Scientist: The target is a DUF5063 domain-containing protein from Gammaproteobacteria: MNIEASIKEFVDFILVESVDGDDLGLLLEHLDKLPIIVSSAKFTFDEKEYADTPSKDYKTIRSKIESRFPKIGYYNTVLEISEKLENTEISVGDAVDDLADIVGDLLDVLWYFKNTSEDDALWHLEQSYISHWGLHLRSIQLYLHDLWW

The starting binder is a nanobody: QVQLVESGGGLVQPGGSLRLSCAASGFDITNYTMNWVRQPPGKGLEWVSDIIGFFRYSTYADSVEGRFTIIRDNDKKMVYLQMTSLKTEDTAVYYCARGDWLSNAKDDLGGLDYEGQGTQVTVSS

How does it sit?

Colleague: All structures and binding effects here are computed, not measured. Numbering is sequential along each chain, with no antibody scheme.

The binder's Phe54 lies against target Leu15, Val16, Lys64 and Leu107, and its Phe55 against target Pro54, Lys56, Leu107 and Trp111. Binder Arg56 and Tyr57 follow the target's Pro54 to Asp57 loop, while binder Asp28, Thr30 and Asn31 gather around target Lys64. The binder's Asp100, Trp101 and Leu102 meet the helices bearing target Lys8 and Leu110.

Scientist: The first round of binder mutations puts phenylalanine in place of Asn31, leucine in place of Phe54 and methionine in place of Leu102. What happens?

Colleague: Predicted binding is much weaker. Phenylalanine cannot supply Asn31's hydrogen bond to target Lys64, and the ring at binder position 54 is gone. With no reliable pose, though, no single mutation can be blamed. The starting design remains the current lead.

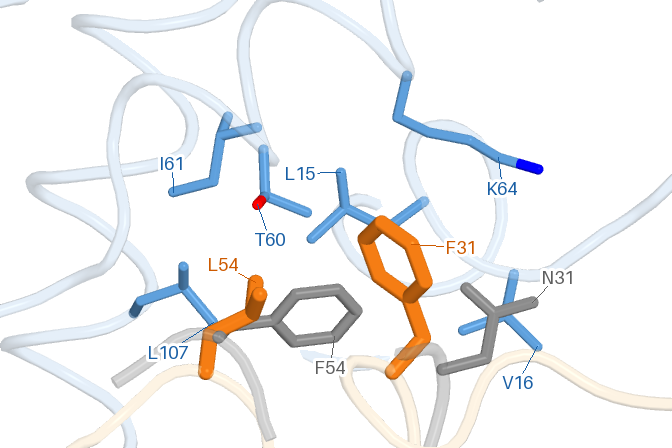
Leucine in place of Phe54 and phenylalanine in place of Asn31, with old side chains gray, new ones orange, and target residues including Leu15 and Lys64 blue. Dashes in these pictures mark polar contacts in a single prediction; the text goes by what most predictions agree on, which may be fewer bonds.

Scientist: What about methionine in place of Phe54, valine in place of Phe55 and arginine in place of Trp101?

Colleague: That gives far weaker predicted binding. The binder cannot be placed with confidence, but stripping aromatic rings from largely hydrophobic patches is a plausible cause.

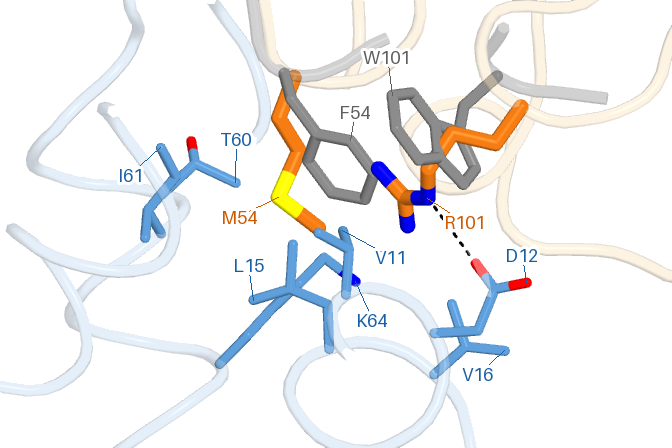
Methionine in place of Phe54 and arginine in place of Trp101, near target Val11, Asp12 and Leu15.

Scientist: And arginine in place of Phe54, phenylalanine in place of Tyr57 and isoleucine in place of Leu102?

Colleague: Again predicted binding is much weaker, and the pose is uncertain. A charge beside target Leu15 and Leu107 could be costly, though this round doesn't isolate it.

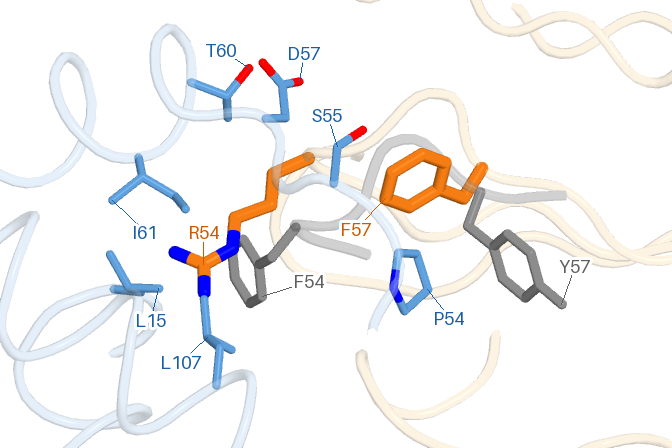
Arginine in place of Phe54 and phenylalanine in place of Tyr57, overlaid on the earlier pose near target Leu15, Pro54 and Leu107.

Scientist: What does tyrosine in place of Leu102 do?

Colleague: It makes predicted binding stronger. Tyrosine keeps leucine's packing against target Lys8, Leu110 and Lys114, and adds hydrogen bonds to target Glu4 and the Leu110 backbone, while its own backbone bonds to Lys114. A ring with a polar tip seems to suit this hydrophobic patch with charged edges. This becomes the current lead.

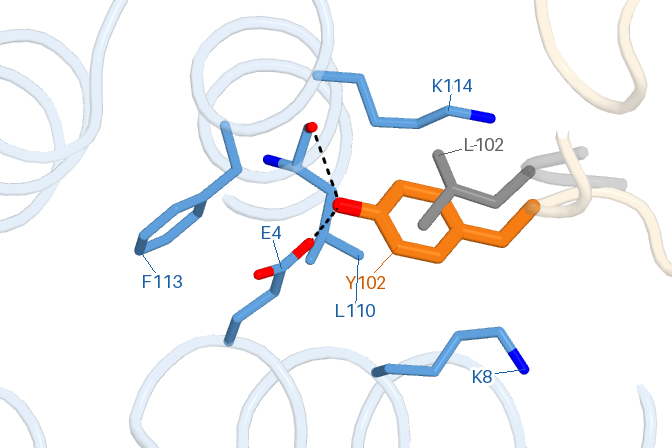
Tyrosine in place of Leu102, among target Glu4, Lys8, Leu110 and Lys114.

Scientist: How about proline in place of Gly53 with glutamate in place of Ser103?

Colleague: Predicted binding is stronger, so both carry forward. The contacts don't explain it: neither new residue touches the target consistently, and backbone hydrogen bonds to target Lys114 disappear, as does binder Asp100's salt bridge to target Lys8. Proline might stiffen its loop, or glutamate might complement the nearby lysine's charge.

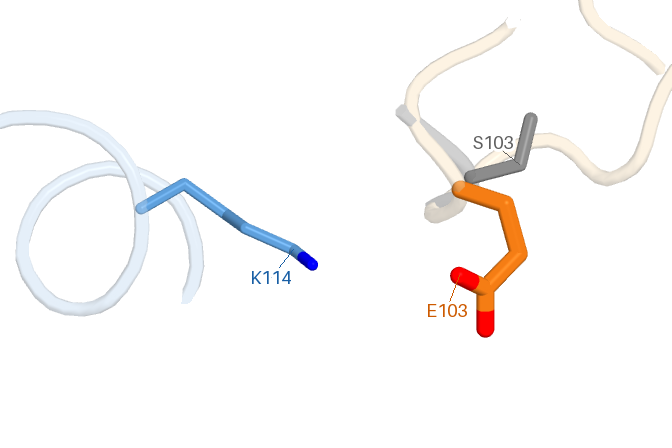
Glutamate in place of Ser103, beside target Lys114.

Scientist: And tyrosine in place of Thr30 with leucine in place of Phe55?

Colleague: The prediction is weaker binding than the current lead's. Tyr30 trades a hydrogen bond to target Lys64 for one to target Asp57. Leu55 still meets target Pro54, Lys56 and Trp111 but misses Leu107. Either change may outweigh the polar contacts gained elsewhere.

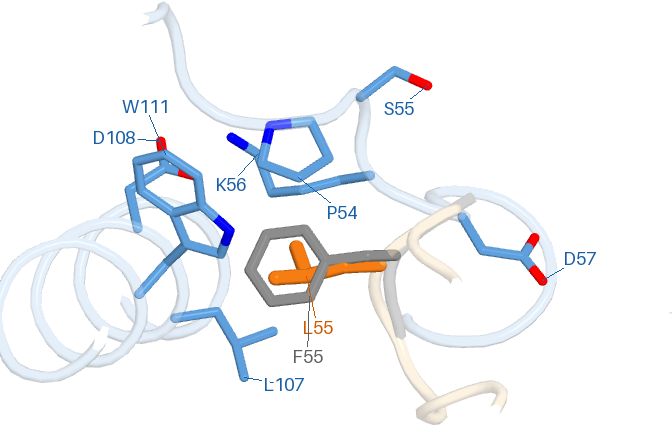
Leucine in place of Phe55, with target Pro54, Lys56, Leu107 and Trp111.

Scientist: What comes of aspartate in place of Asn31 and phenylalanine in place of Tyr102?

Colleague: Weaker predicted binding. Asp31 gains a salt bridge to target Lys64, and Phe102 keeps the ring's packing, but the hydrogen bonds to target Glu4 and the Leu110 backbone vanish. That suggests the hydroxyl matters, although crowding another acid near binder Asp28 could also hurt.

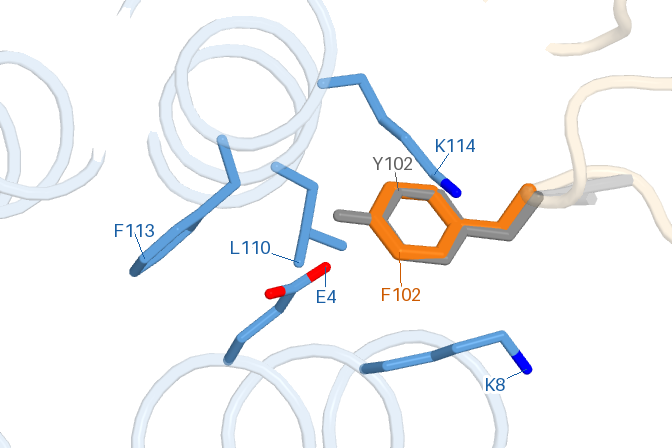
Phenylalanine in place of Tyr102, near target Glu4, Leu110 and Lys114.

Scientist: What about glycine in place of Arg56?

Colleague: Binding is predicted to be weaker. The backbone hydrogen bond to target Ser55 survives, but the salt bridge to target Asp57 and a hydrogen bond to the target's Lys56 backbone go. Arginine's side chain apparently helps hold this loop.

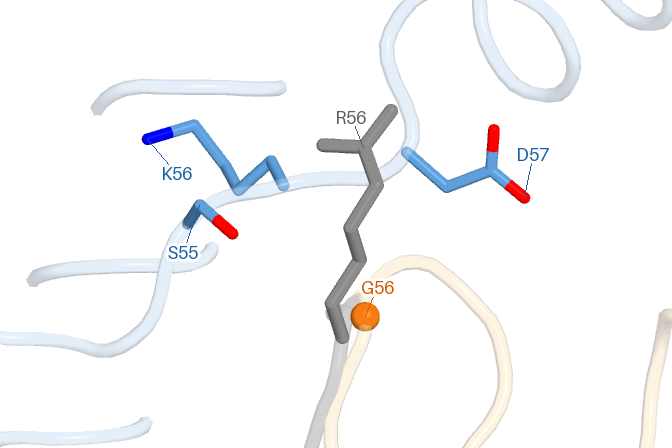
Glycine in place of Arg56, beside target Ser55, Lys56 and Asp57.

Scientist: And tryptophan in place of Thr30 with glutamine in place of Arg56?

Colleague: This pair also leaves predicted binding weaker. Trp30 rests against target Asp57, Thr60 and Lys64 but lacks threonine's hydrogen bond. Neutral Gln56, like glycine, keeps only the backbone link to target Ser55. That fits a need for positive charge, though tryptophan may share the blame.

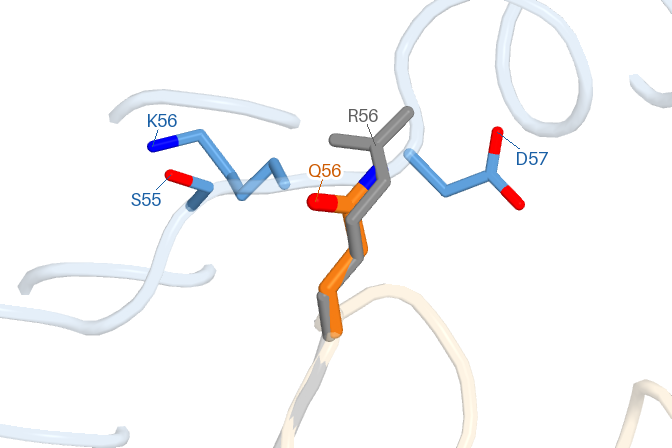
Glutamine in place of Arg56, beside target Ser55, Lys56 and Asp57.

Scientist: How does isoleucine in place of Phe54 fare?

Colleague: Predicted binding is far weaker. In the current lead, the ring touches target Leu15, Ile61, Lys64 and Leu107. Isoleucine keeps the backbone hydrogen bond to target Asp57 and meets target Thr60, Ile61 and Lys64, but loses the leucines. As this is the only mutation, hydrophobicity alone looks insufficient. The site seems to need the ring's reach and shape.

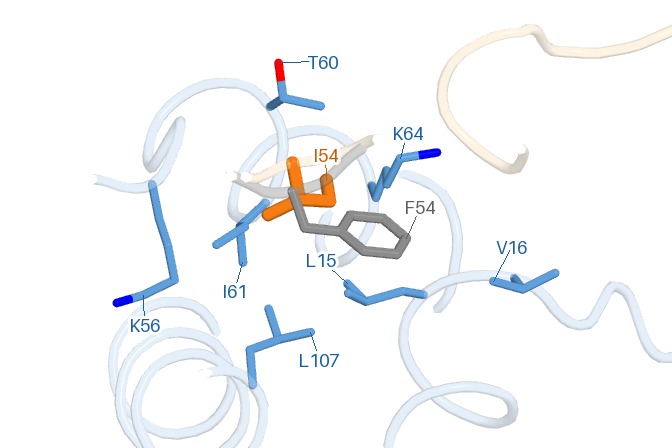
Isoleucine in place of Phe54, among target Leu15, Thr60, Ile61, Lys64 and Leu107.

Scientist: What about arginine in place of Tyr57 and glycine in place of Trp101?

Colleague: Much weaker binding is predicted. Arg57 still touches target Pro54, whereas glycine gives up tryptophan's packing against target Lys8, Val11, Leu107 and Leu110 and its hydrogen bond to target Asp12. Binder Tyr102 also loses its hydrogen bonds. Removing tryptophan is the likelier cause, perhaps partly because it positions its neighbor.

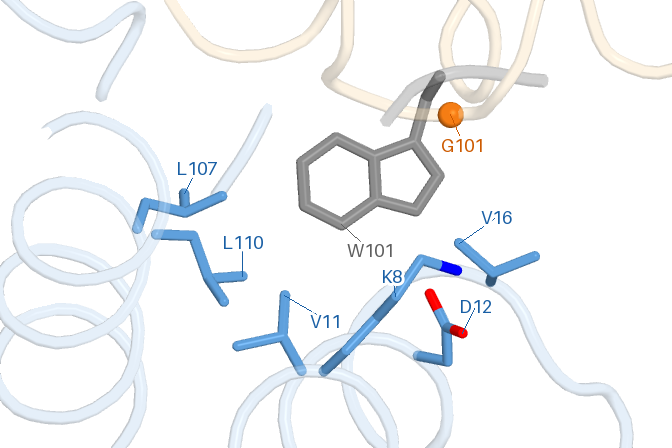
Glycine in place of Trp101, with target Lys8, Val11, Asp12, Leu107 and Leu110.

Scientist: And leucine in place of Ile29, serine in place of Gly110 and leucine in place of Gly111?

Colleague: Predicted binding is essentially unchanged. None of these binder positions makes lasting contact with the target before or after, and the current lead stays.

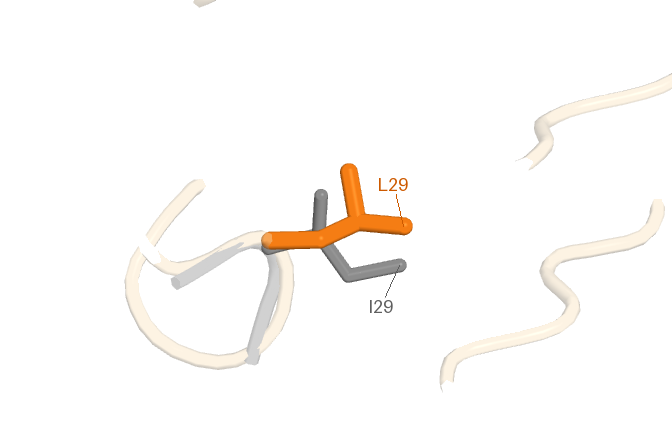
Leucine in place of Ile29, with no target residue close enough to draw.

Scientist: What happens with proline in place of Phe55, glutamate in place of Asp100 and methionine in place of Tyr102?

Colleague: Predicted binding becomes far weaker, with no trustworthy pose to interpret. Binder Asp100 only grazes target Lys8 in the current lead, so the lost rings, or proline's constraint on the backbone, seem likelier causes.

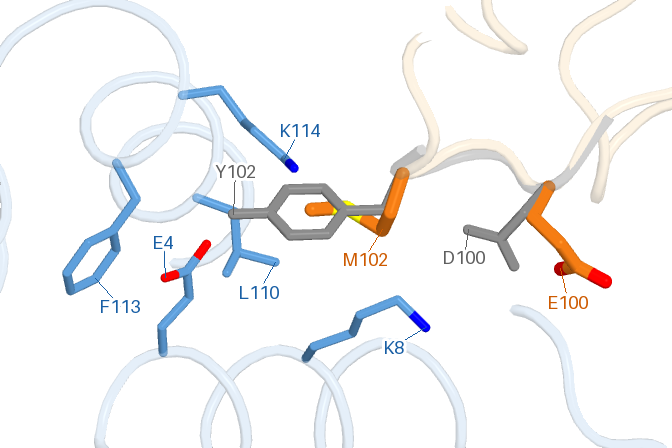
Methionine in place of Tyr102 and glutamate in place of Asp100, overlaid on the earlier pose near target Glu4, Lys8 and Leu110.

Scientist: How about tyrosine in place of Phe54, phenylalanine in place of Tyr102 and aspartate in place of Gly110?

Colleague: Together they give weaker predicted binding. Tyr54 loses target Ile61, Phe102 retains only its packing against target Lys8 and Leu110, and binder Trp101 loses target Lys8 and Val11. Binder Asp110 makes no stable contact. A hydroxyl may be unwelcome at position 54 yet useful at 102, but the effects aren't separable here.

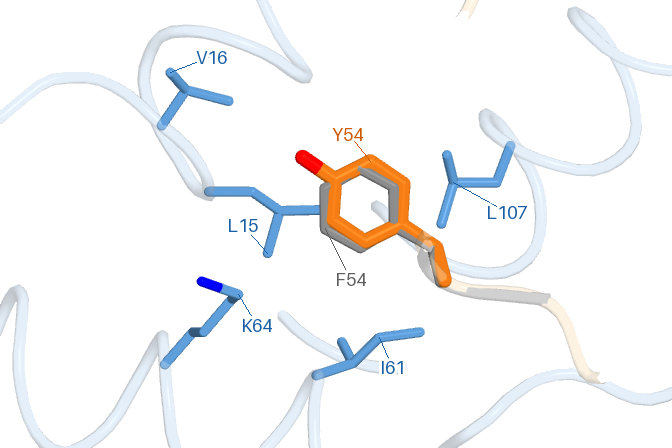
Tyrosine in place of Phe54, among target Leu15, Ile61, Lys64 and Leu107.

Scientist: And asparagine in place of the binder's Asp108?

Colleague: Predicted binding stays about the same. Neither side chain engages the target steadily. Binder Tyr102 regains a backbone hydrogen bond to target Lys114 without evident benefit, so the mutation isn't kept.

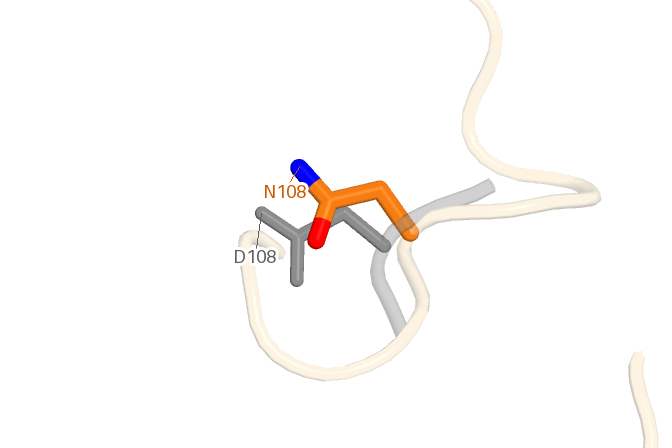
Asparagine in place of binder Asp108, with no target residue near enough to show.

Scientist: What about serine in place of Asn31, histidine in place of Ile52 and serine in place of Asn104?

Colleague: Predicted binding is stronger, making this the current lead. Ser31 preserves the contact with target Val16 and the hydrogen bond to target Lys64, and adds one to the target's Leu15 backbone. Binder Asp100 recovers its salt bridge to target Lys8. The small hydroxyl side chain is a plausible contributor, but His52 and Ser104, though lacking steady contacts, could help by shaping the binder's loops.

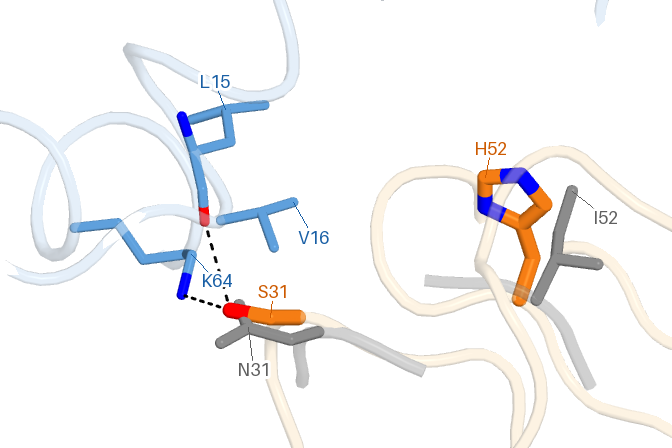
Serine in place of Asn31 and histidine in place of Ile52, with target Leu15, Val16 and Lys64.

Scientist: Which design is best overall?

Colleague: That one, with this sequence: QVQLVESGGGLVQPGGSLRLSCAASGFDITSYTMNWVRQPPGKGLEWVSDIHPFFRYSTYADSVEGRFTIIRDNDKKMVYLQMTSLKTEDTAVYYCARGDWYESAKDDLGGLDYEGQGTQVTVSS

It carries Ser31, His52, Pro53, Tyr102, Glu103 and Ser104, and its predicted binding is much stronger than the starting design's. The interface is modelled with confidence, and binder Glu103 now forms a salt bridge with target Lys114.

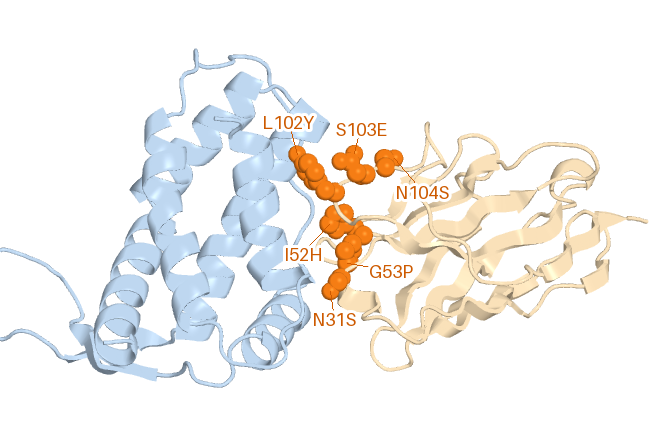
The final complex, with the target pale blue, the binder pale orange and side chains that differ from the start as orange spheres.

Scientist: So what does this target want from a binder?

Colleague: The predictions favor an aromatic core. The clearest evidence, from single mutations, supports phenylalanine at binder position 54, reaching target Leu15 and Leu107, and tyrosine at 102, combining packing with hydrogen bonds to target Glu4 and Leu110. Combined mutations also suggest keeping binder Phe55 and Trp101.

Around that core they favor polar partners: arginine at binder position 56 for target Asp57 and, less certainly, small hydrogen-bonding side chains at 30 and 31 for target Lys64. They disfavor shrinking the core rings, replacing them with charged residues, or removing the positive charge at 56. An extra salt bridge elsewhere does not appear to make up for lost core packing.